The target was a DnaD domain-containing protein from Virgibacillus.

Target sequence: MNYIKELNAFRQWLLINKLPTNAILLWHTLMMVNNLAGWKRNFNAPNVLVGQFSGLSIQRINEARKQLMEHELIICENGKRGKAPVYEMISFMDKRDHYQDQLPDQSQDQYQDQFRNILKHKQNEIKERKKEETGKEHLVMIYEENIGKLNPLLAFEFTQWVERVGEAIMLEAIKLTTKHNGRTFSYLEKILQEWTRANLETLEAVEAYERKKESHRTNTVPFRKQPAATGRSMFDELRLEVGR

Starting minibinder sequence: SLFDLFLAVARVFTIEQLRFNLENGREELRAIAEEGEDNYDPSQVAMLKMEVEATEIVLKEKEEEANQ

Here is the predicted structure of the unmutated complex.
């Protein structure tokens, strides 16, 4: 195992992965112990020795060990009957990619290529976050073009709703608000609250829910606000139902 | 501390290995600065700076010993 290459790869891995400080301390400690042991595939590292190098308590060593195993950075078997734990360090050079190398030594070009690939992935993650923010700004524009102006507080509340329900559901809510001649954020918010209360998490569920509501209305004899409904006979109600 | 561990790790390496690691660490810091440090976890950037600093300290110590 090449200690410098593994150390550089671990440093690059930490740019895009989160690892608690105790686990970072343990990883470096185990690498130093393996260096002293002559770079064996499997090596013993007594908890007392690990504690002396890392400054970690046995409880913190156990926690850090679990973290390293969960991230596939080590394999560890507990020692049987008075024997020290047995460790295997999982090489970054084998883990990251098919390392096709008979490199005469550590190549700076290979290191720089790996580093550039990691930064490219990091930049893509940042671009995706900014794309989401631009999408929210676009939805604010759609709202203002179809419903009305948003002051800064309402614009913030609007973007919070977009995070909760997603862009597809928000567009449907704007469309429905416009269809019903809603001119206020409160109208939109009531629609979103109704859908949230009904646990509608997809656009398809929202569309099915609203279709069912619309079907229910058209099947009901309108008792509505018509004064004639209170001063009319049932024959006028039947005529309204049929003569539509 | 983590810095003390980085010093201990750096002392394992030869002058040539330290120069190699130092050049790479400085390049990483330069690239992060060009991208904008705000785009990176502050604790990870601080850790990289600690590792580079520890490497510089140990390299200087070993170079001075070699020149005596």
């Amino acid at each position: 195992m090449n200690y410098i290459k593994e150390l550089n790869a671990f440093r690059q891995w930490l740019l895009i992965n989160k690892l608690p400080t105790n686990a970072i301390l343990l990883w470096h400690t185990l690498m130093m112990v393996n260096n002293l042991a002559g770079w064996k595939r499997n090596f013993n590292a007594p908890n007392v020795l690990v504690g002396q190098f890392s400054g970690l308590s046995i409880q913190r060593i156990n926690e850090a060990r679990k973290q390293l195993m969960e991230h596939e950075l080590i394999i560890c078997e507990n020692g049987k009957r008075g024997k020290a734990p047995v460790y295997e360090m999982i090489s970054f050079m084998d883990k990251r990619d098919h390392y096709q190398d008979q490199l005469p030594d550590q190549s700076q070009d290979q290191y720089q290529d790996q580093f550039r690939n990691i930064l490219k992935h990091k930049q893509n993650e940042i671009k995706e976050r900014k794309k989401e923010e631009t999408g929210k700004e676009h939805l604010v524009m759609i709202y203002e073009e179809n419903i009305g102006k948003l002051n800064p507080l309402l614009a913030f509340e609007f973007t919070q709703w977009v995070e909760r329900v997603g862009e597809a559901i928000m567009l449907e809510a704007i469309k429905l608000t416009t269809k019903h001649n809603g001119r206020t954020f409160s109208y939109l918010e009531k629609i979103l609250q109704e859908w949230t209360r009904a646990n509608l998490e997809t656009l398809e569920a929202v569309e099915a829910y609203e279709r069912k509501k619309e079907s229910h209305r058209t099947n009901t004899v309108p008792f509505r606000k018509q004064p004639a409904a209170t001063g009319r006979s049932m024959f006028d109600e039947l005529r309204l139902e049929v003569g539509r | 501390s983590l810095f003390d561990l980085f010093l201990a790790v750096a002392r394992v390496f030869t002058i040539e290995q330290l120069r190699f690691n130092l050049e790479n660490g400085r390049e990483e810091l330069r690239a992060i600065a060009e991208e904008g440090e705000d785009n990176y976890d502050p604790s990870q950037v601080a850790m990289l700076k600690m590792e580079v600093e520890a490497t510089e300290i140990v390299l200087k110590e070993k170079e001075e010993e070699a020149n005596q």

All structures and binding changes described here were computed predictions, not laboratory measurements.

The first design made the replacement E53Y in helix 3 of the starting binder, which served as the initial reference. E53 had no steady contact with the target. The replacement was predicted to leave binding about as it was, and it was not kept. Y53 found no steady partner either. Elsewhere, binder E27 gained packing against target Q112 and binder E34 a salt bridge to target R116, while binder Q44 lost its hydrogen bond to the backbone of target N17.

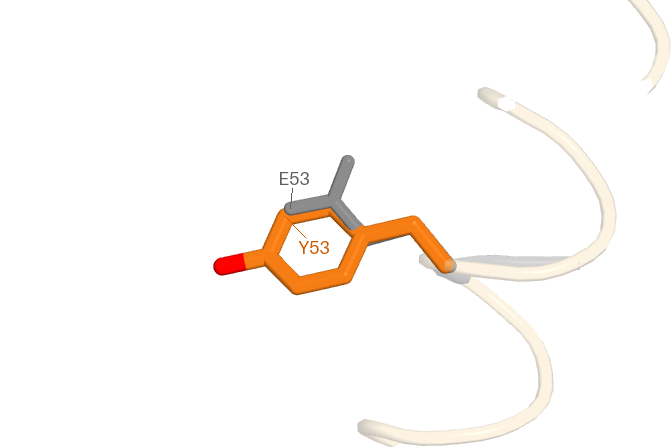
E53Y is shown with the old side chain gray and the new one orange; target residues, otherwise blue, are too distant to be drawn. Dashes in these pictures mark polar contacts in a single prediction; some don't hold up in repeat predictions, and the text doesn't count them.

F13M changed the binder loop after helix 1, where F13 lay against target Y3, I4 and L7. Predicted binding went down sharply, and the design could not be placed on the target with confidence. Methionine is also hydrophobic, so this patch probably needed the broad, rigid face of the ring.

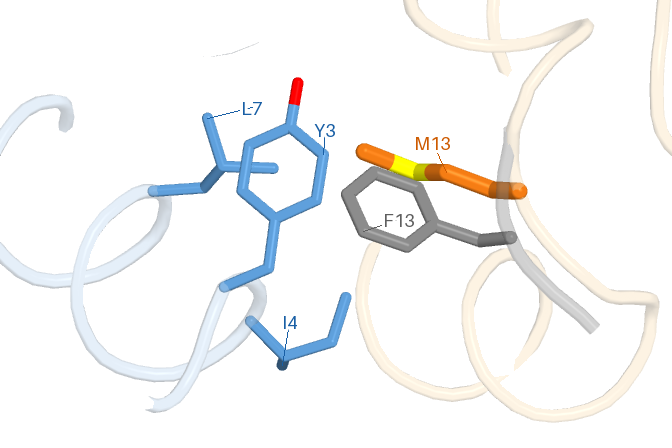
F13M is shown with target Y3, I4 and L7.

The next design combined N24D, E27S and E35S in helix 2 with Y40D in the following loop. Binder N24 had packed against target Y111, E35 had hydrogen-bonded to target Q123, and Y40 had rested on target K122; E27 had no steady partner. The modelled grip loosened greatly, leaving no reliable pose. Several contacts were disturbed together, so this design alone could not single out a cause.

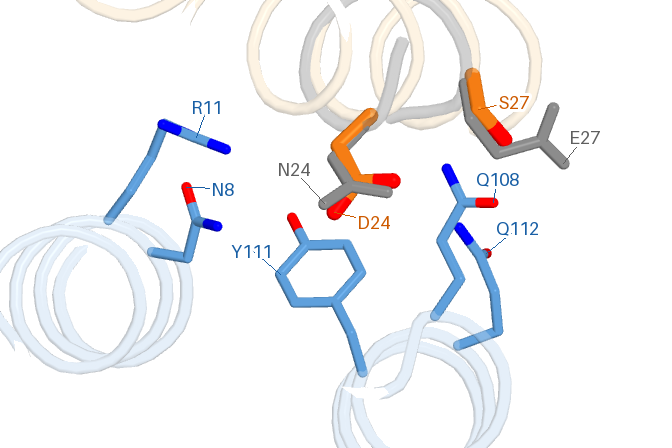
N24D and E27S are shown with target N8, R11, Q108, Y111 and Q112.

L5P in helix 1 came with Q17S, N21Q and E35N in helix 2. Binder L5 had touched target L25, H28 and M32, and binder Q17 and N21 had touched target I4. N21 had also hydrogen-bonded to target R11, and E35 to target Q123. Predicted binding deteriorated severely, and no convincing pose emerged. Proline lacks a backbone NH and may have distorted helix 1, though its effect was not isolated.

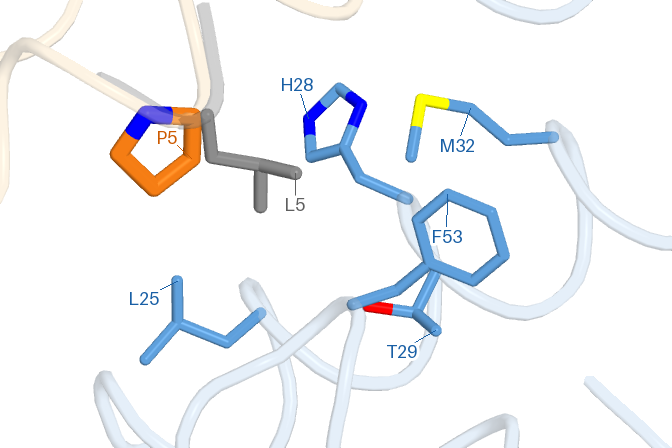
L5P is shown with target L25, H28, T29, M32 and F53.

Another design joined F6S in helix 1, F13D in the loop, and E23Q and N24L in helix 2. Binder F6 had leaned on target H28, F13 had covered target Y3, I4 and L7, E23 had grazed target Q108, and N24 had met target Y111. The computed association was far weaker than in the reference, with no dependable pose. Trading aromatic rings for small polar groups plausibly stripped away packing, but the helix 2 replacements could also have contributed.

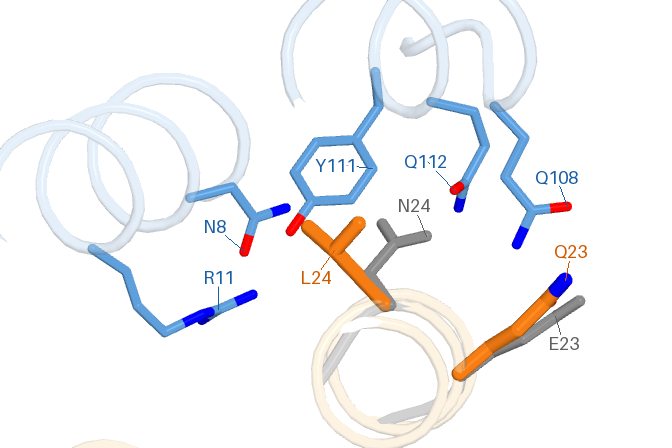
N24L and E23Q are shown with target N8, R11, Q108, Y111 and Q112.

N39S shortened a binder residue in the loop after helix 2 that had packed against target I126. With it applied, binding was predicted to be reduced. S39 held no steady contact, probably because serine could not reach as far.

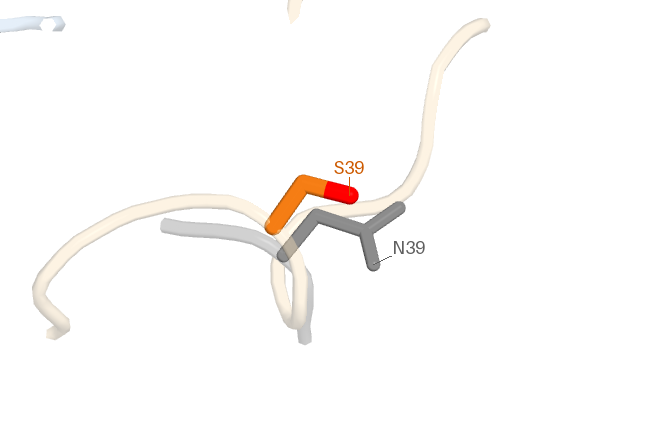
N39S is shown with no target residue near enough to draw.

Y40D was then tried alone in the same loop, replacing the ring that lay against target K122. It greatly weakened predicted binding, and the binder's placement became uncertain. Aspartate might have paired with lysine, but the ring's packing apparently mattered more. This replacement could by itself have accounted for the earlier loss in the design that contained it.

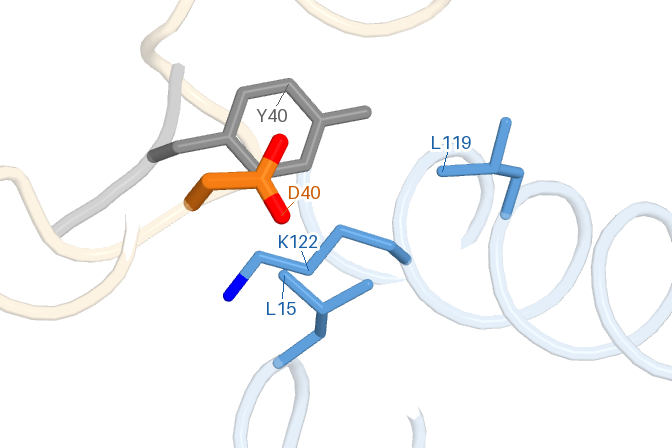
Y40D is shown with target L15, L119 and K122.

The next design combined L5F and A8E in helix 1, N21S in helix 2 and E53Y in helix 3. Binder L5 had packed against target L25, H28 and M32, and A8 had just brushed that methionine. N21 had contacted target I4 and R11, while E53 had no steady partner. Predicted binding went up, and this design became the reference.

In a shifted pose, binder F5 lay against target L25, H28, F53 and S54, and binder E8 packed against target K122 and formed a salt bridge with it. Binder S21 still touched target I4 and hydrogen-bonded to target R11, now through the backbone as well. Binder Y53 remained unengaged, and binder E28 lost its salt bridge to target R11. The larger ring, the new charge pair and the hydrogen bonding were all plausible contributors, but none was tested alone.

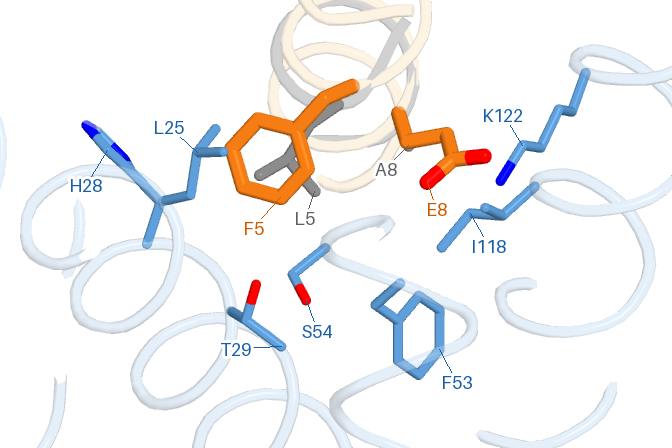
L5F and A8E are shown with target L25, H28, T29, F53, S54, I118 and K122.

K49E reversed a charge in helix 3, where binder K49 had only skimmed target F156. The predicted grip loosened. E49 had no steady contact, and the pose moved. The loss of so faint a contact did not readily explain the result, although the altered charge may have played a part.

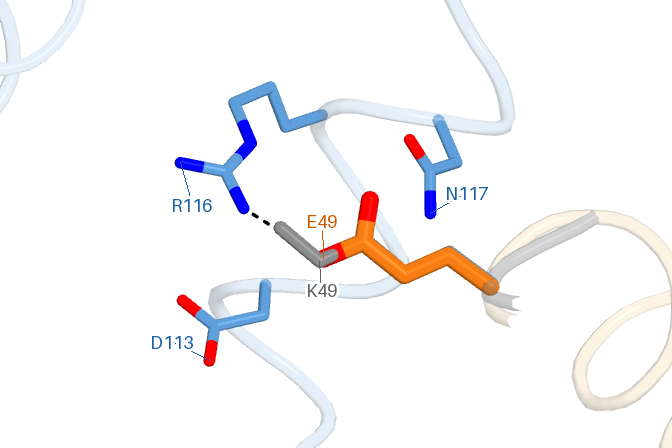
K49E is shown with target D113, R116 and N117.

V12E changed the end of helix 1, where binder V12 had sat against target Y3. Computed binding deteriorated steeply, with no trustworthy pose. The likely cost was putting a charged group, which prefers water, into a largely nonpolar contact.

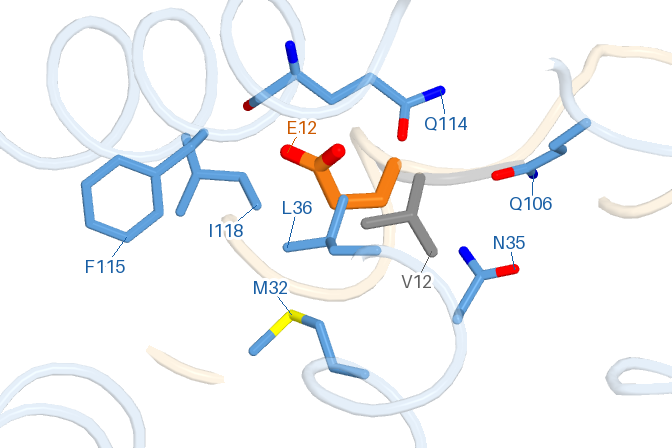
V12E is shown with target M32, N35, L36, Q106, Q114, F115 and I118.

V45I slightly enlarged a helix 3 residue that had no steady target contact. The modelled association was stronger than in the reference, and V45I was carried forward. I45 made no steady contact either, so the contacts did not explain the gain. Isoleucine suits a helix better than valine and might have steadied the binder itself.

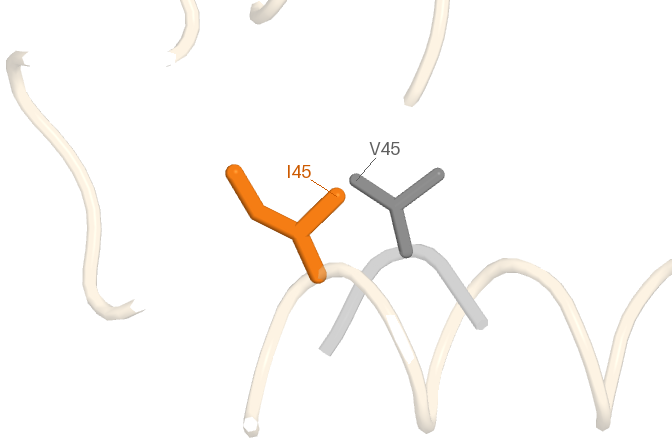
V45I is shown with no target residue close enough to appear.

S43L, also in helix 3, replaced another residue without a steady partner. With it applied, binding was expected to be reduced. L43 only grazed target L153, and the pose shifted: binder F5 gained target M32, while binder E28 regained its salt bridge to target R11 but lost packing against target Q12. The added contacts apparently did not compensate for the rearrangement.

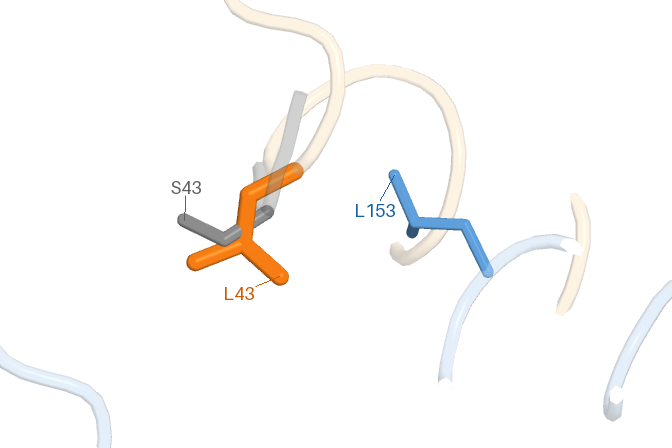
S43L is shown with target L153.

M50Q replaced a helix 3 methionine that had packed against target F156. It weakened predicted binding. Q50 kept no steady contact, and binder F6 also came away from target H28. Glutamine is similar in length to methionine, so its polar amide was probably the poorer match for the aromatic ring.

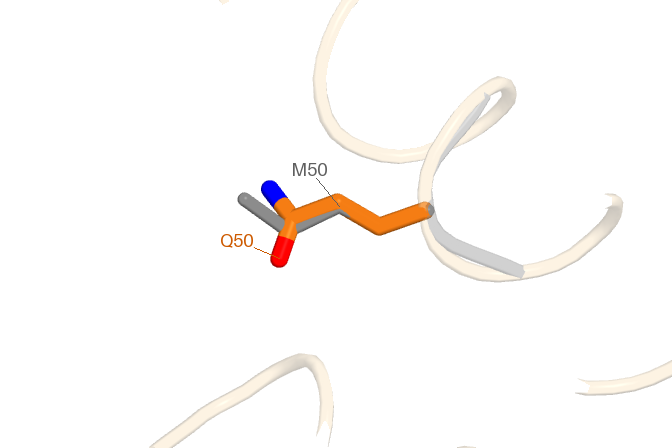
M50Q is shown with no target residue within drawing range.

V9F put a ring in helix 1 where binder V9 had nestled against target H28 and M32. Predicted binding went far down, and no pose could be assigned with confidence. A space that suited valine was probably too tight for phenylalanine.

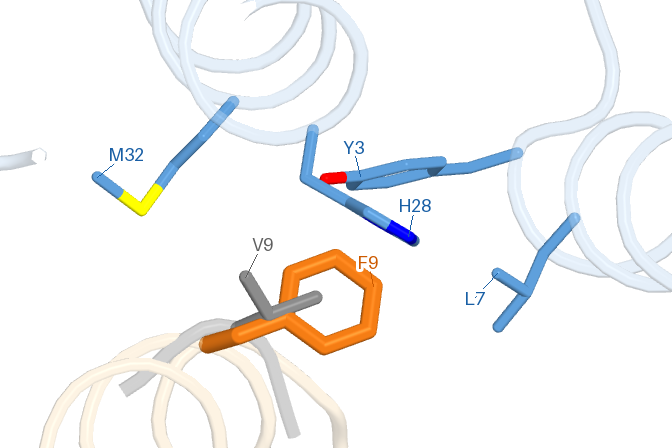
V9F is shown with target Y3, L7, H28 and M32.

F20I changed a helix 2 residue that had lain across target I4 and K5. The computed grip tightened, making this design the reference. I20 kept only the contact with target I4. Binder E28 gained packing against target L15, while binder V12 left target Y3 and binder S21 left target I4. The smaller hydrophobic side chain may have let helix 2 settle more comfortably.

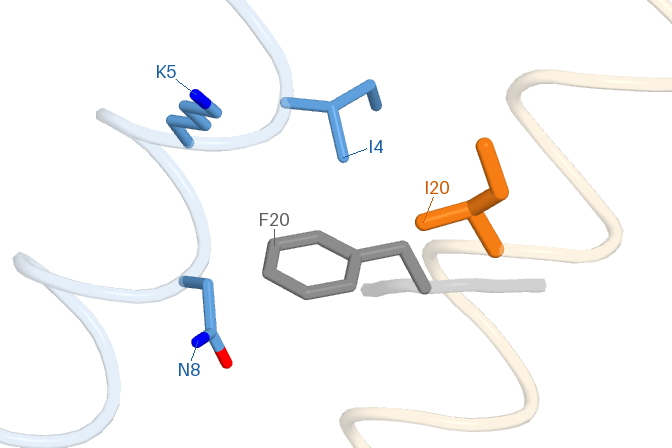
F20I is shown with target I4, K5 and N8.

The next design combined binder L7D and R11D in helix 1, E28W in helix 2 and D41Q in the following loop. Binder L7 had packed against target R129, with the like charge of binder R11 close by. E28 had touched target R11, Q12 and L15, and D41 had brushed target K18. Predicted binding deteriorated heavily, without a credible pose. Any relief of repulsion near target R129 was presumably outweighed, perhaps by lost leucine packing or the bulk of tryptophan, but the effects could not be separated.

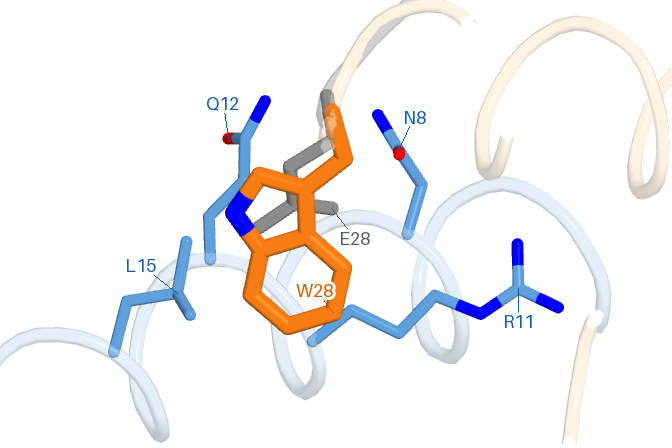
E28W is shown with target N8, R11, Q12 and L15.

K49R kept the positive charge at the helix 3 position that lightly touched target F156. The predicted association was about as strong as in the reference, which therefore retained lysine. R49 formed a salt bridge with target E157, but exposed charge pairs compete with water, which may be why it brought no clear gain.

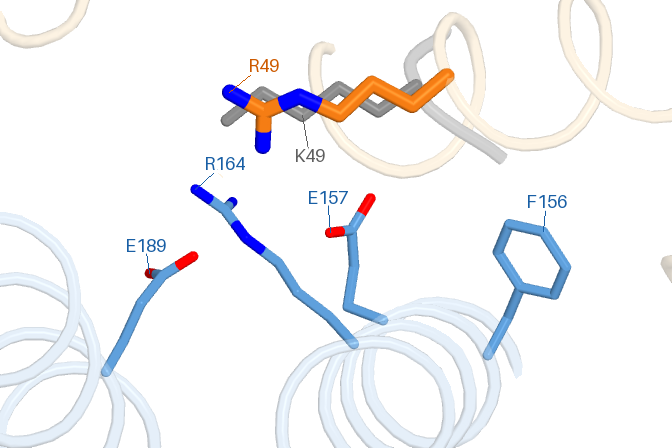
K49R is shown with target F156, E157, R164 and E189.

D41E lengthened the binder loop residue that had grazed target K18. With it applied, modelled binding was reduced. E41 still only brushed that lysine, while binder Q44 gained packing against target L15 and a hydrogen bond to the backbone of target L14. These contacts did not account for the decline.

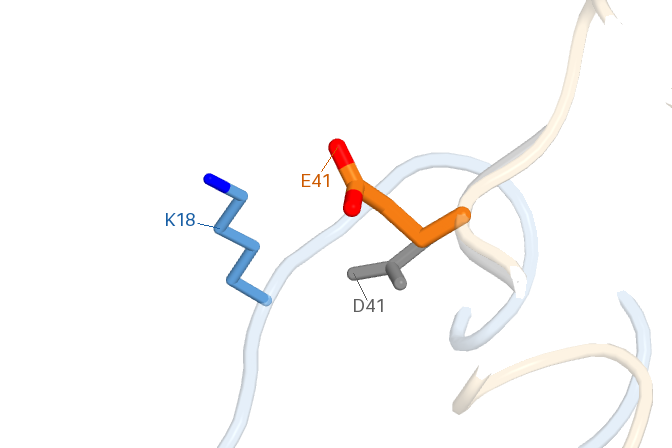
D41E is shown with target K18.

The best design overall was the reference established by F20I, carrying L5F, A8E, F20I, N21S, V45I and E53Y. It was predicted to bind far better than the starting binder, with a confidently modelled interface.

Final sequence: SLFDFFLEVARVFTIEQLRISLENGREELRAIAEEGEDNYDPSQIAMLKMEVYATEIVLKEKEEEANQ

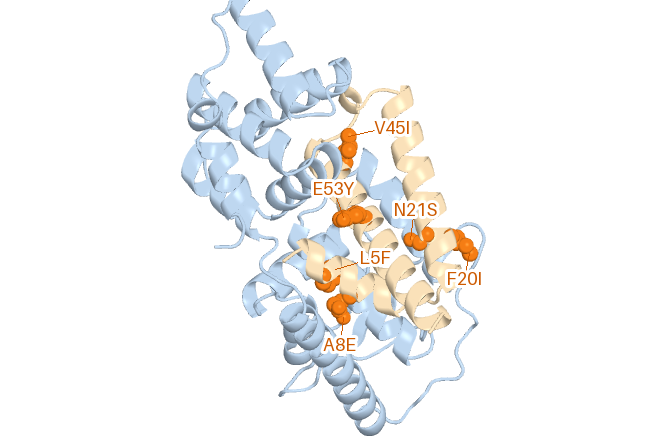
The final complex is shown with the target pale blue, the binder pale orange and the side chains that differ from the start as orange spheres.

The predictions favored a binder with well-fitted hydrophobic side chains at the main contacts. In the final complex, binder F13 covered target Y3, I4 and L7, binder Y40 had come to rest on target L15, binder V12 met target M32, and binder M50 lay against target F156. Single replacements supported rings at 13 and 40, nonpolar residues at 12 and 50, a small side chain at 9, and isoleucine at both 20, beside target I4, and 45. Binder L2, F5 and F6 together covered target T21, L25, H28, F53 and S54, although F5 was favored only as part of a group.

The favored polar contacts centered on target R11, which hydrogen-bonded to binder S21 and formed a salt bridge with binder E51. Other partners changed along the way: binder E8 ended up against target F53 and I126, and binder Y53 against target F156, so contacts in any one pose were an imperfect guide.

The predictions disfavored acidic residues at binder positions 12, 40 and 49, methionine at 13, a ring at 9 and glutamine at 50. They also went against N39S, D41E and S43L, modest-looking replacements in and just after the loop leading to helix 3. Neither extra bulk nor an extra salt bridge reliably improved predicted binding.